# Variants of a minibinder against a host cell attachment protein

The target was a host cell attachment protein from Alphaproteobacteria.

Target sequence: MQIPKGATVAVLDGQKLSLFHNTGDEANPSLTAAPTPAIDTDNKSGGVGHPSSSANPADSQQDEDGFTAGIADVLNKRAIEGKLKDLIVVAAPRALGELRKHYHQKLKDVLVGELSKDLTGHTSDDIQKAIAAA

Starting binder sequence: PREFLEGIYRILERKVEAGGYTRAELLNEFFDIYYPLVTALEENGEYELAEEAIRIFFALRRRLIRKIEAN

Folding the sequences together gives this model.
């Protein structure tokens, strides 16, 4: 899959988010790291802040779902404000499934690709190659 | 997944030709069919079929947009 010029690539799991921009073009892409926004998880699961118990798997899953919903909120806002031209999302299957629950119509309008792989912590070159091979 | 998504694409292509639908309405309708399909495949552990469905959907989505722009 080709990466459009000026596209945003969001790489995430339930705990981490990395953003990249294609500062090259489709023929010669160049993924440049972009600042990672602060993710607000408050009110994403229909309540106030979560308890700090990390030993409970249900609590850990709720924390990851809240983080993913917070990512969607940031991306939705950017799409609504016209600040996203094209978006590719790279995420592990569960995080991607959770993210899709929160997509605003304006985000769907600019969503040009999804890749169901956990590539958090990978280099921009690895991510670019994985998208190209898709 | 391929034949199913291609069948939906042909329905949406006819809607483009008929007119009276916005780009956002057509893309949202296509996404609303794609999302339950890929989610069900992933929930059933059919990850290879889910990856195929993702690839086909976004390829057909690009084709639909080009059809809208040409019309």
């Amino acid at each position: 899959m080709q990466i459009p010029k000026g596209a945003t690539v969001a790489v995430l799991d339930g705990q981490k988010l990395s953003l990249f921009h294609n500062t090259g073009d489709e023929a010669n892409p160049s993924l440049t790291a972009a600042p990672t926004p602060a993710i607000d998880t408050d009110n994403k699961s229909g309540g106030v802040g979560h308890p700090s118990s990390s030993a409970n798997p249900a609590d850990s899953q709720q924390d990851e779902d809240g983080f993913t919903a917070g990512i969607a909120d940031v991306l939705n806002k950017r799409a609504i404000e016209g600040k996203l031209k094209d978006l590719i999302v790279v995420a592990a299957p569960r995080a991607l499934g959770e993210l899709r629950k929160h997509y605003h119509q304006k985000l769907k309008d600019v969503l040009v690709g999804e890749l169901s792989k956990d590539l958090t912590g990978h280099t921009s070159d690895d991510i670019q190659k994985a998208i190209a091979a898709a | 997944p391929r034949e199913f998504l291609e069948g939906i694409y042909r329905i949406l292509e006819r809607k483009v030709e008929a007119g009276g639908y916005t780009r956002a309405e057509l893309l949202n309708e296509f996404f609303d069919i794609y999302y339950p399909l890929v989610t069900a495949l992933e929930e059933n552990g059919e990850y290879e079929l889910a990856e195929e469905a993702i690839r086909i959907f976004f390829a057909l989505r690009r084709r639909l947009i080009r059809k809208i722009e040409a019309n």

All structures and effects on binding were computed, and none was tested by experiment.

## 1. F58->K

The starting design served as the first template, the best design so far on which each mutant was built. Its F58, on helix 3, lay against target residues L111, V112, G113 and E114. With lysine there, the mutant was far less likely to bind, by the model.

It could not be placed reliably on the target. A flexible, charged chain was probably a poor substitute for a flat ring covering this stretch of loop and strand.

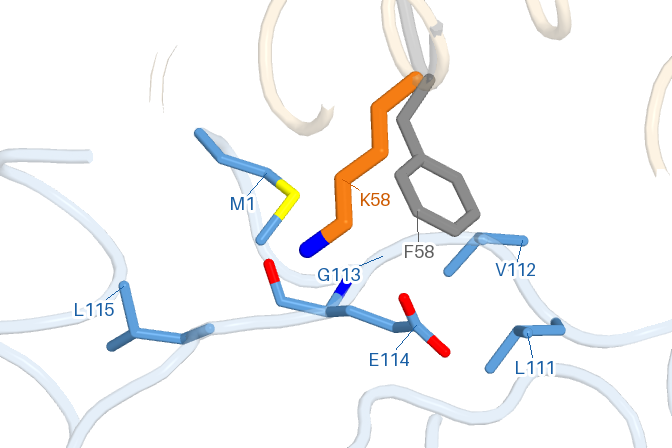
F58->K, overlaid on the template's pose near target L111 to L115, with the old side chain gray, the new one orange and target residues blue. Here and below, any dashes link polar atoms that lie close in one sampled model; some don't hold up in repeat predictions, and the text doesn't count them.

## 2. N28->D

N28, on binder helix 2, formed a hydrogen bond with target K108. Swapping it for aspartate gave what was expected to be a stronger binder.

D28 made a salt bridge with K108 and rested against target Q105, so pairing opposite charges plausibly helped. Binder A24, T39 and E42 also gained contacts with target Q105, R100 and S116, respectively. This mutant became the template.

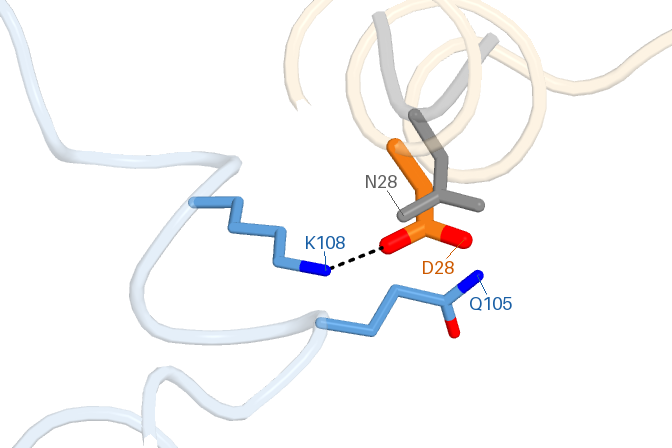
N28->D beside target Q105 and K108.

## 3. A24->S, F31->W, T39->S

Three swaps fell on helix 2, where A24 touched target Q105, F31 nestled against target R100, Y103, K108 and L111, and T39 hydrogen-bonded to R100. The model rated this mutant more likely to bind than the template.

W31 kept all four neighbors, S24 only grazed target D109, and S39 had no lasting contact. Binder R23 lost its bonds to D109, and D28 its packing against Q105. The larger ring may have filled its partly hydrophobic site better, but no swap was tested alone. All three were carried forward with D28.

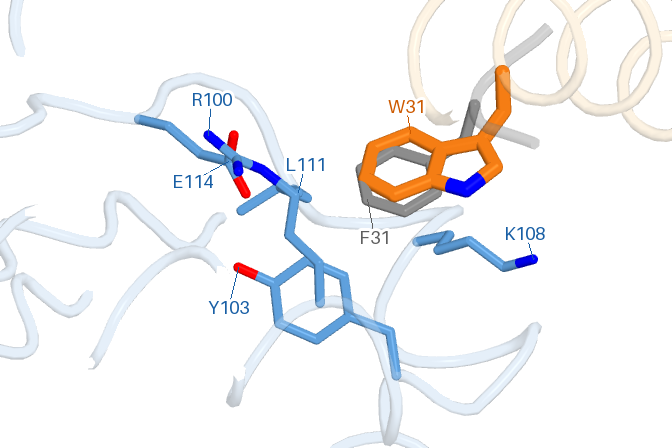
F31->W among target R100, Y103, K108 and L111.

## 4. D28->S, W31->V, F58->R

In the new template, D28 hydrogen-bonded to target Q105, W31 occupied the patch around target Y103, and F58 covered target L111 to E114. Replacing all three was expected to make a much weaker binder.

No trustworthy bound arrangement emerged. Losing two aromatic rings probably removed much of the buried surface, although the share of each swap was unknown.

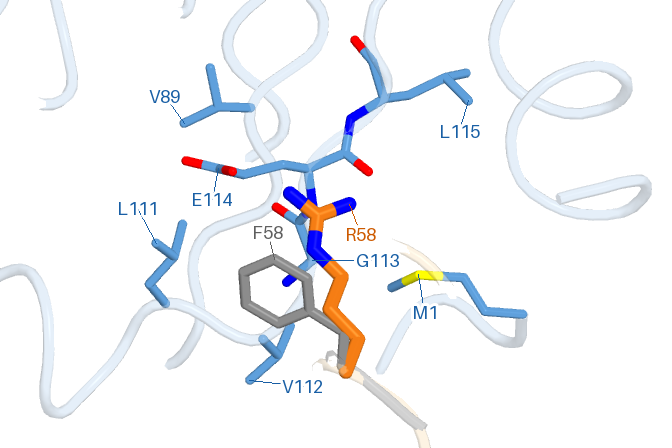
F58->R, overlaid on the template's pose near target V89 and L111 to L115.

## 5. Y35->Q

Glutamine replaced Y35, which leaned on target R100 from helix 2. By the model, binding became less likely.

Q35 still touched R100, and binder E42 gained a hydrogen bond to target S116. A small amide may have offered the arginine less surface than the tyrosine ring had. The template kept Y35.

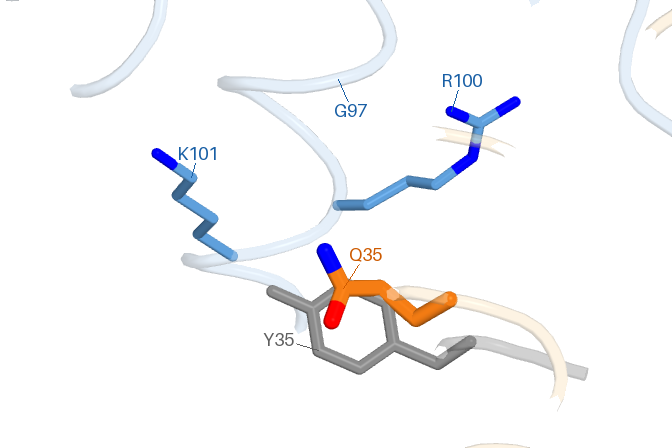
Y35->Q near target G97, R100 and K101.

## 6. V16->I

V16, on binder helix 1, had no persistent contact with the target. The isoleucine mutant was predicted to be a weaker binder.

I16 made no such contact either. Elsewhere, binder R61 lost a hydrogen bond to the backbone of target D109, while binder R62 gained one to that of target V112. These contacts did not clearly explain the result.

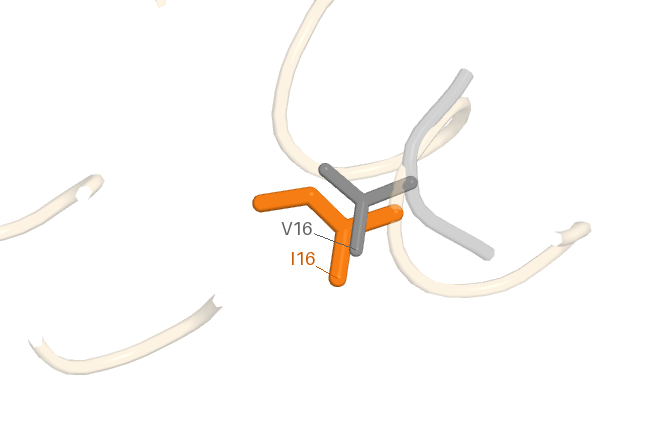
V16->I, with no target residue near enough to be drawn.

## 7. F58->S

Serine took the place of F58, the helix 3 ring spanning target L111 to E114. The modeled likelihood of binding fell sharply.

The mutant had no dependable position on the target. Serine is uncharged, so the common problem with the lysine and arginine mutants was probably loss of the large hydrophobic ring.

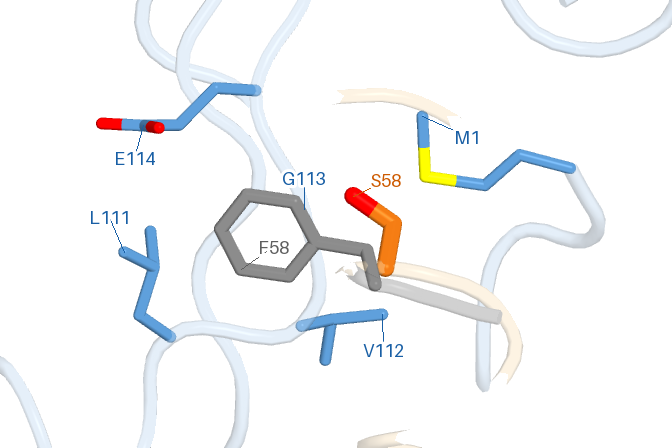
F58->S beside target M1 and L111 to E114.

## 8. E42->G, R55->Q, R62->E

E42 on helix 2 formed a salt bridge with target R100. On helix 3, R55 rested on target A134, and R62 brushed target M1 and V112. Together, the swaps were expected to weaken binding.

G42 and E62 had no stable partners. Q55 kept A134 and bonded to the backbone of target E114, while binder E51 bonded to that of target S116. The lost salt bridge, or glycine's tendency to loosen a helix, may have outweighed these gains, but the effects could not be separated.

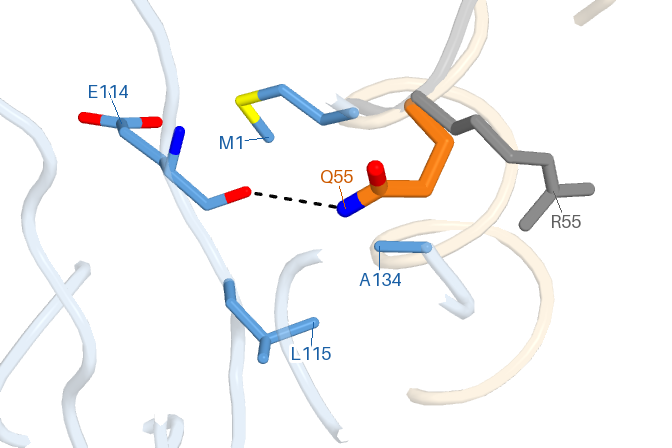
R55->Q near target M1, E114, L115 and A134.

## 9. E51->S

E51 on helix 3, which only just reached target S116, became serine. The mutant was about as likely to bind as the template, by the model.

S51 made the same faint contact, suggesting that neither side chain contributed much. The template retained E51.

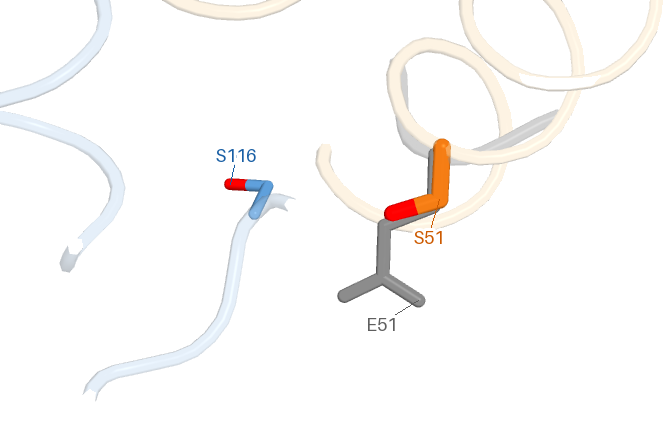
E51->S beside target S116.

## 10. Y35->E

This swap put a negative charge where Y35 lay against the positively charged target R100. A weaker binder was predicted.

E35 touched R100 without forming a salt bridge, and binder R62 gained a hydrogen bond to the backbone of target V112. Opposite charge apparently could not replace the ring's packing.

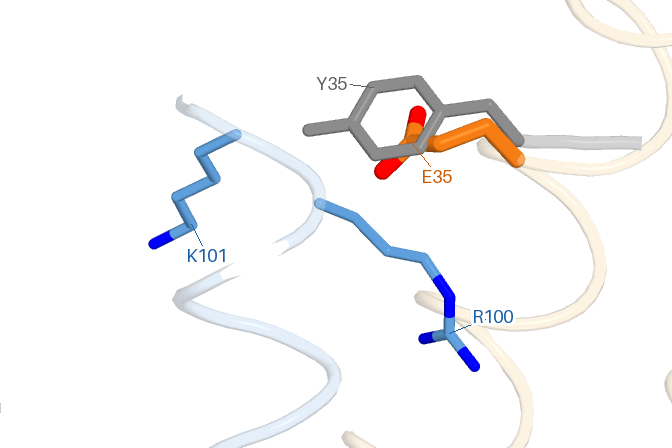
Y35->E near target R100 and K101.

## 11. D28->N, W31->F, V38->I

Two swaps restored starting residues at D28, which bonded to target Q105, and W31, which touched target R100, Y103, K108 and L111. The third enlarged V38, another helix 2 neighbor of R100. The model judged the combination less likely to bind.

F31 no longer reached R100, though I38 did. N28 touched Q105 and hydrogen-bonded to K108, which also gained a salt bridge from binder D32. The result fitted a preference for D28 or W31, but I38 could also have been responsible.

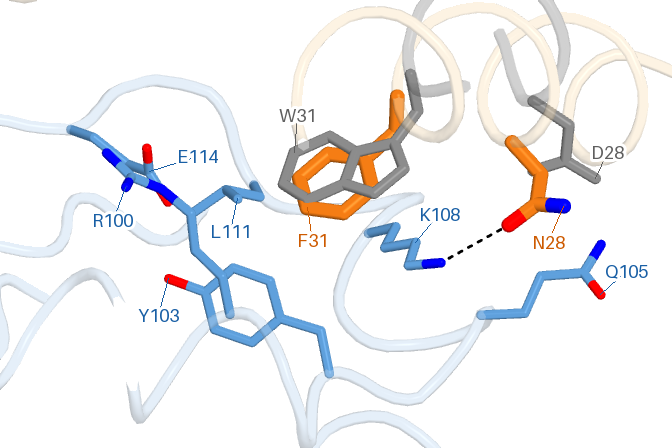
W31->F and D28->N among target R100, Y103, Q105, K108 and L111.

## 12. R23->A, D28->T, R61->T

On helix 2, R23 skimmed target D109 and D28 bonded to target Q105. From helix 3, R61 hydrogen-bonded to the target backbone at K108, D109 and L111. This mutant was expected to be a far weaker binder.

T28 kept the Q105 bond and binder R62 gained one to the backbone of target V112, but A23 and T61 held no contacts. Losing R61 was the likeliest cause, though it was not isolated: arginine can reach several backbone carbonyls at once, whereas threonine is short and has only one hydroxyl.

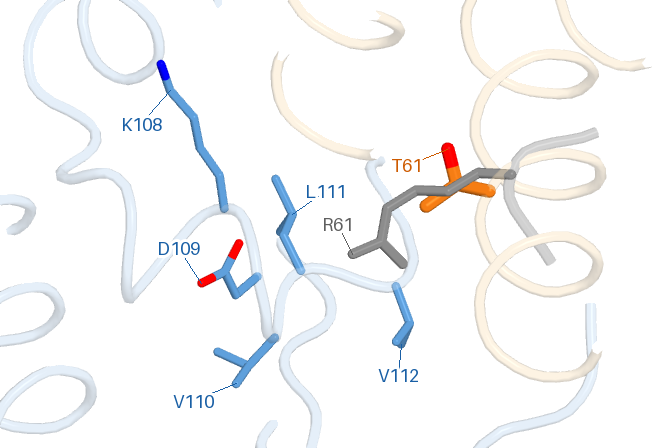
R61->T beside target K108 to V112.

## 13. Y34->G

Y34 on helix 2 hydrogen-bonded to target E114. Removing its side chain made binding much less likely in the model.

G34 had no steady partner, binder V38 came away from target R100, and binder R61 lost its bond to target D109. New hydrogen bonds from binder Y35 and R62 to target R100 and V112 did not compensate. Both the missing tyrosine and a more flexible helix may have contributed.

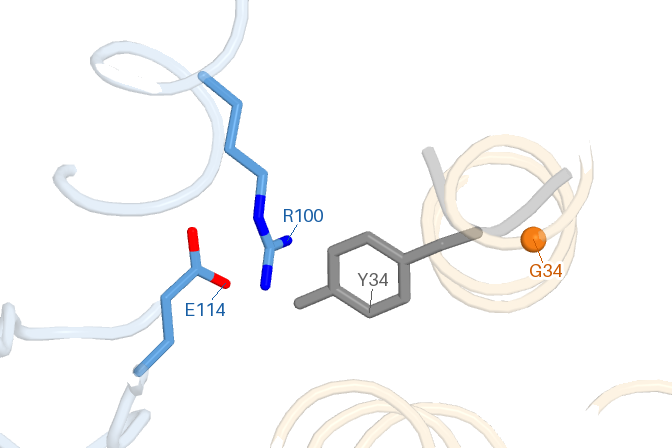
Y34->G near target R100 and E114.

## 14. Y35->W

Tryptophan put a larger ring where Y35 met target R100. The mutant was expected to bind more weakly than the template.

W35 lay against target K101 instead. Binder S39 bonded to R100 and binder E42 reached target P93 and S116, but binder R61 lost its bond to target D109. Aromatic character alone seemed insufficient, perhaps because the ring also had to fit against R100.

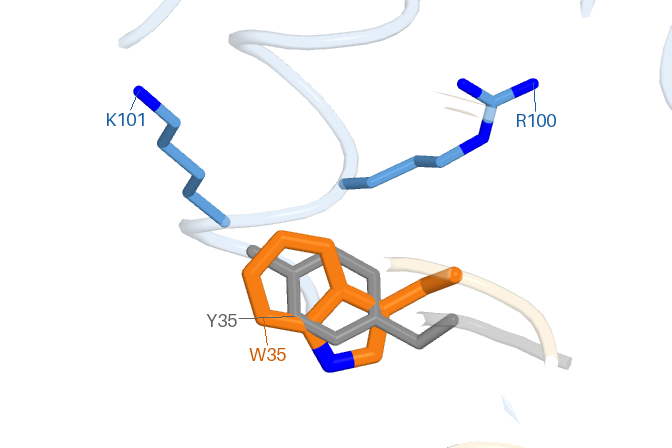
Y35->W beside target R100 and K101.

## 15. Y34->H

Histidine, a smaller polar ring, replaced Y34, the hydrogen-bond partner of target E114. The model found this mutant less likely to bind.

H34 made no sustained contact, although binder D28 regained its packing against target Q105 and its salt bridge with target K108. Histidine was probably too short to reach E114. Its predicted cost was smaller than glycine's, perhaps because it preserved some bulk and helix stability.

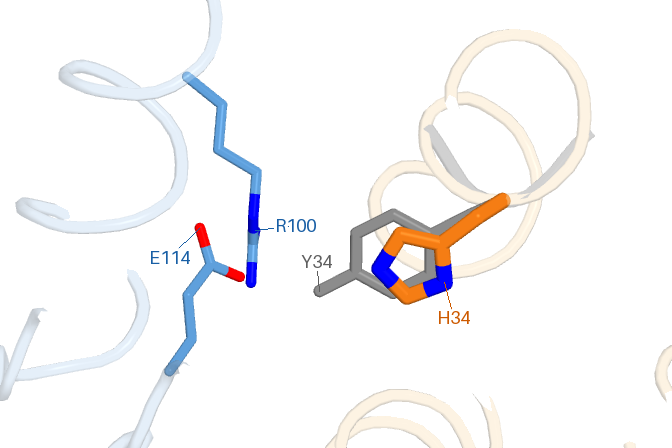
Y34->H near target R100 and E114.

## 16. Y35->K

Lysine brought a positive charge to the site where Y35 rested on target R100. The prediction was for a weaker binder.

K35 stayed against R100, while binder R61 lost its backbone bond to target D109 and binder R62 gained one to target V112. Charge repulsion may have contributed, but neutral and acidic replacements had also fallen short, pointing to tyrosine's shape.

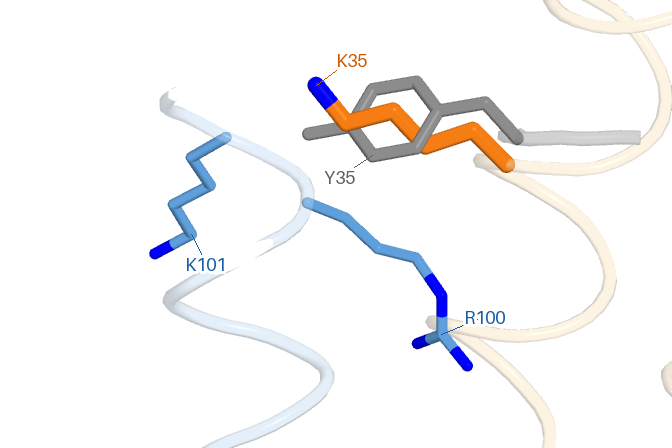
Y35->K beside target R100 and K101.

## The best design and what the predictions favored

Mutant 3 was the best overall. It carried A24->S, N28->D, F31->W and T39->S, and was expected to be a much stronger binder than the start, with a confidently modeled interface.

Final binder sequence: PREFLEGIYRILERKVEAGGYTRSELLDEFWDIYYPLVSALEENGEYELAEEAIRIFFALRRRLIRKIEAN

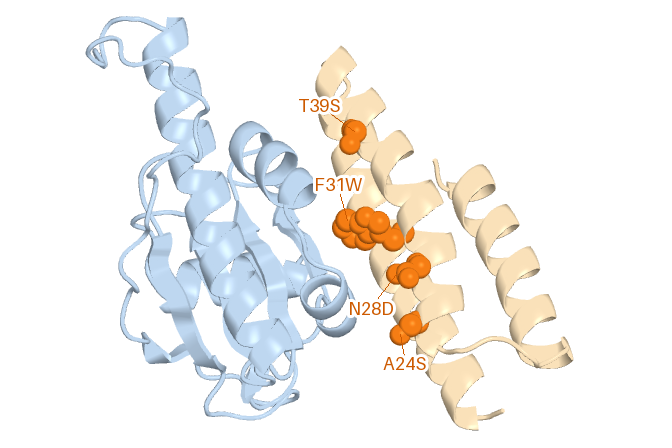
The whole final complex, with the target pale blue, the binder pale orange and side chains that differ from the start as orange spheres.

On binder helix 3, the predictions favored phenylalanine at 58 to cover target L111 to E114, and probably arginine at 61 to hold the neighboring target backbone. Binder I54 and R55 added packing against target E114 and A134.

On helix 2, they favored tyrosine at 34 to reach target E114, tyrosine at 35 against target R100, and aspartate at 28 near target Q105 and K108. Tryptophan at 31, valine at 38 and glutamate at 42 completed the contacts around R100, though their support came only from combined swaps.

The changes to avoid, by the model, were small or charged replacements for the interface rings, a bulkier ring at 35, glycine within helix 2 and, probably, a short side chain at 61.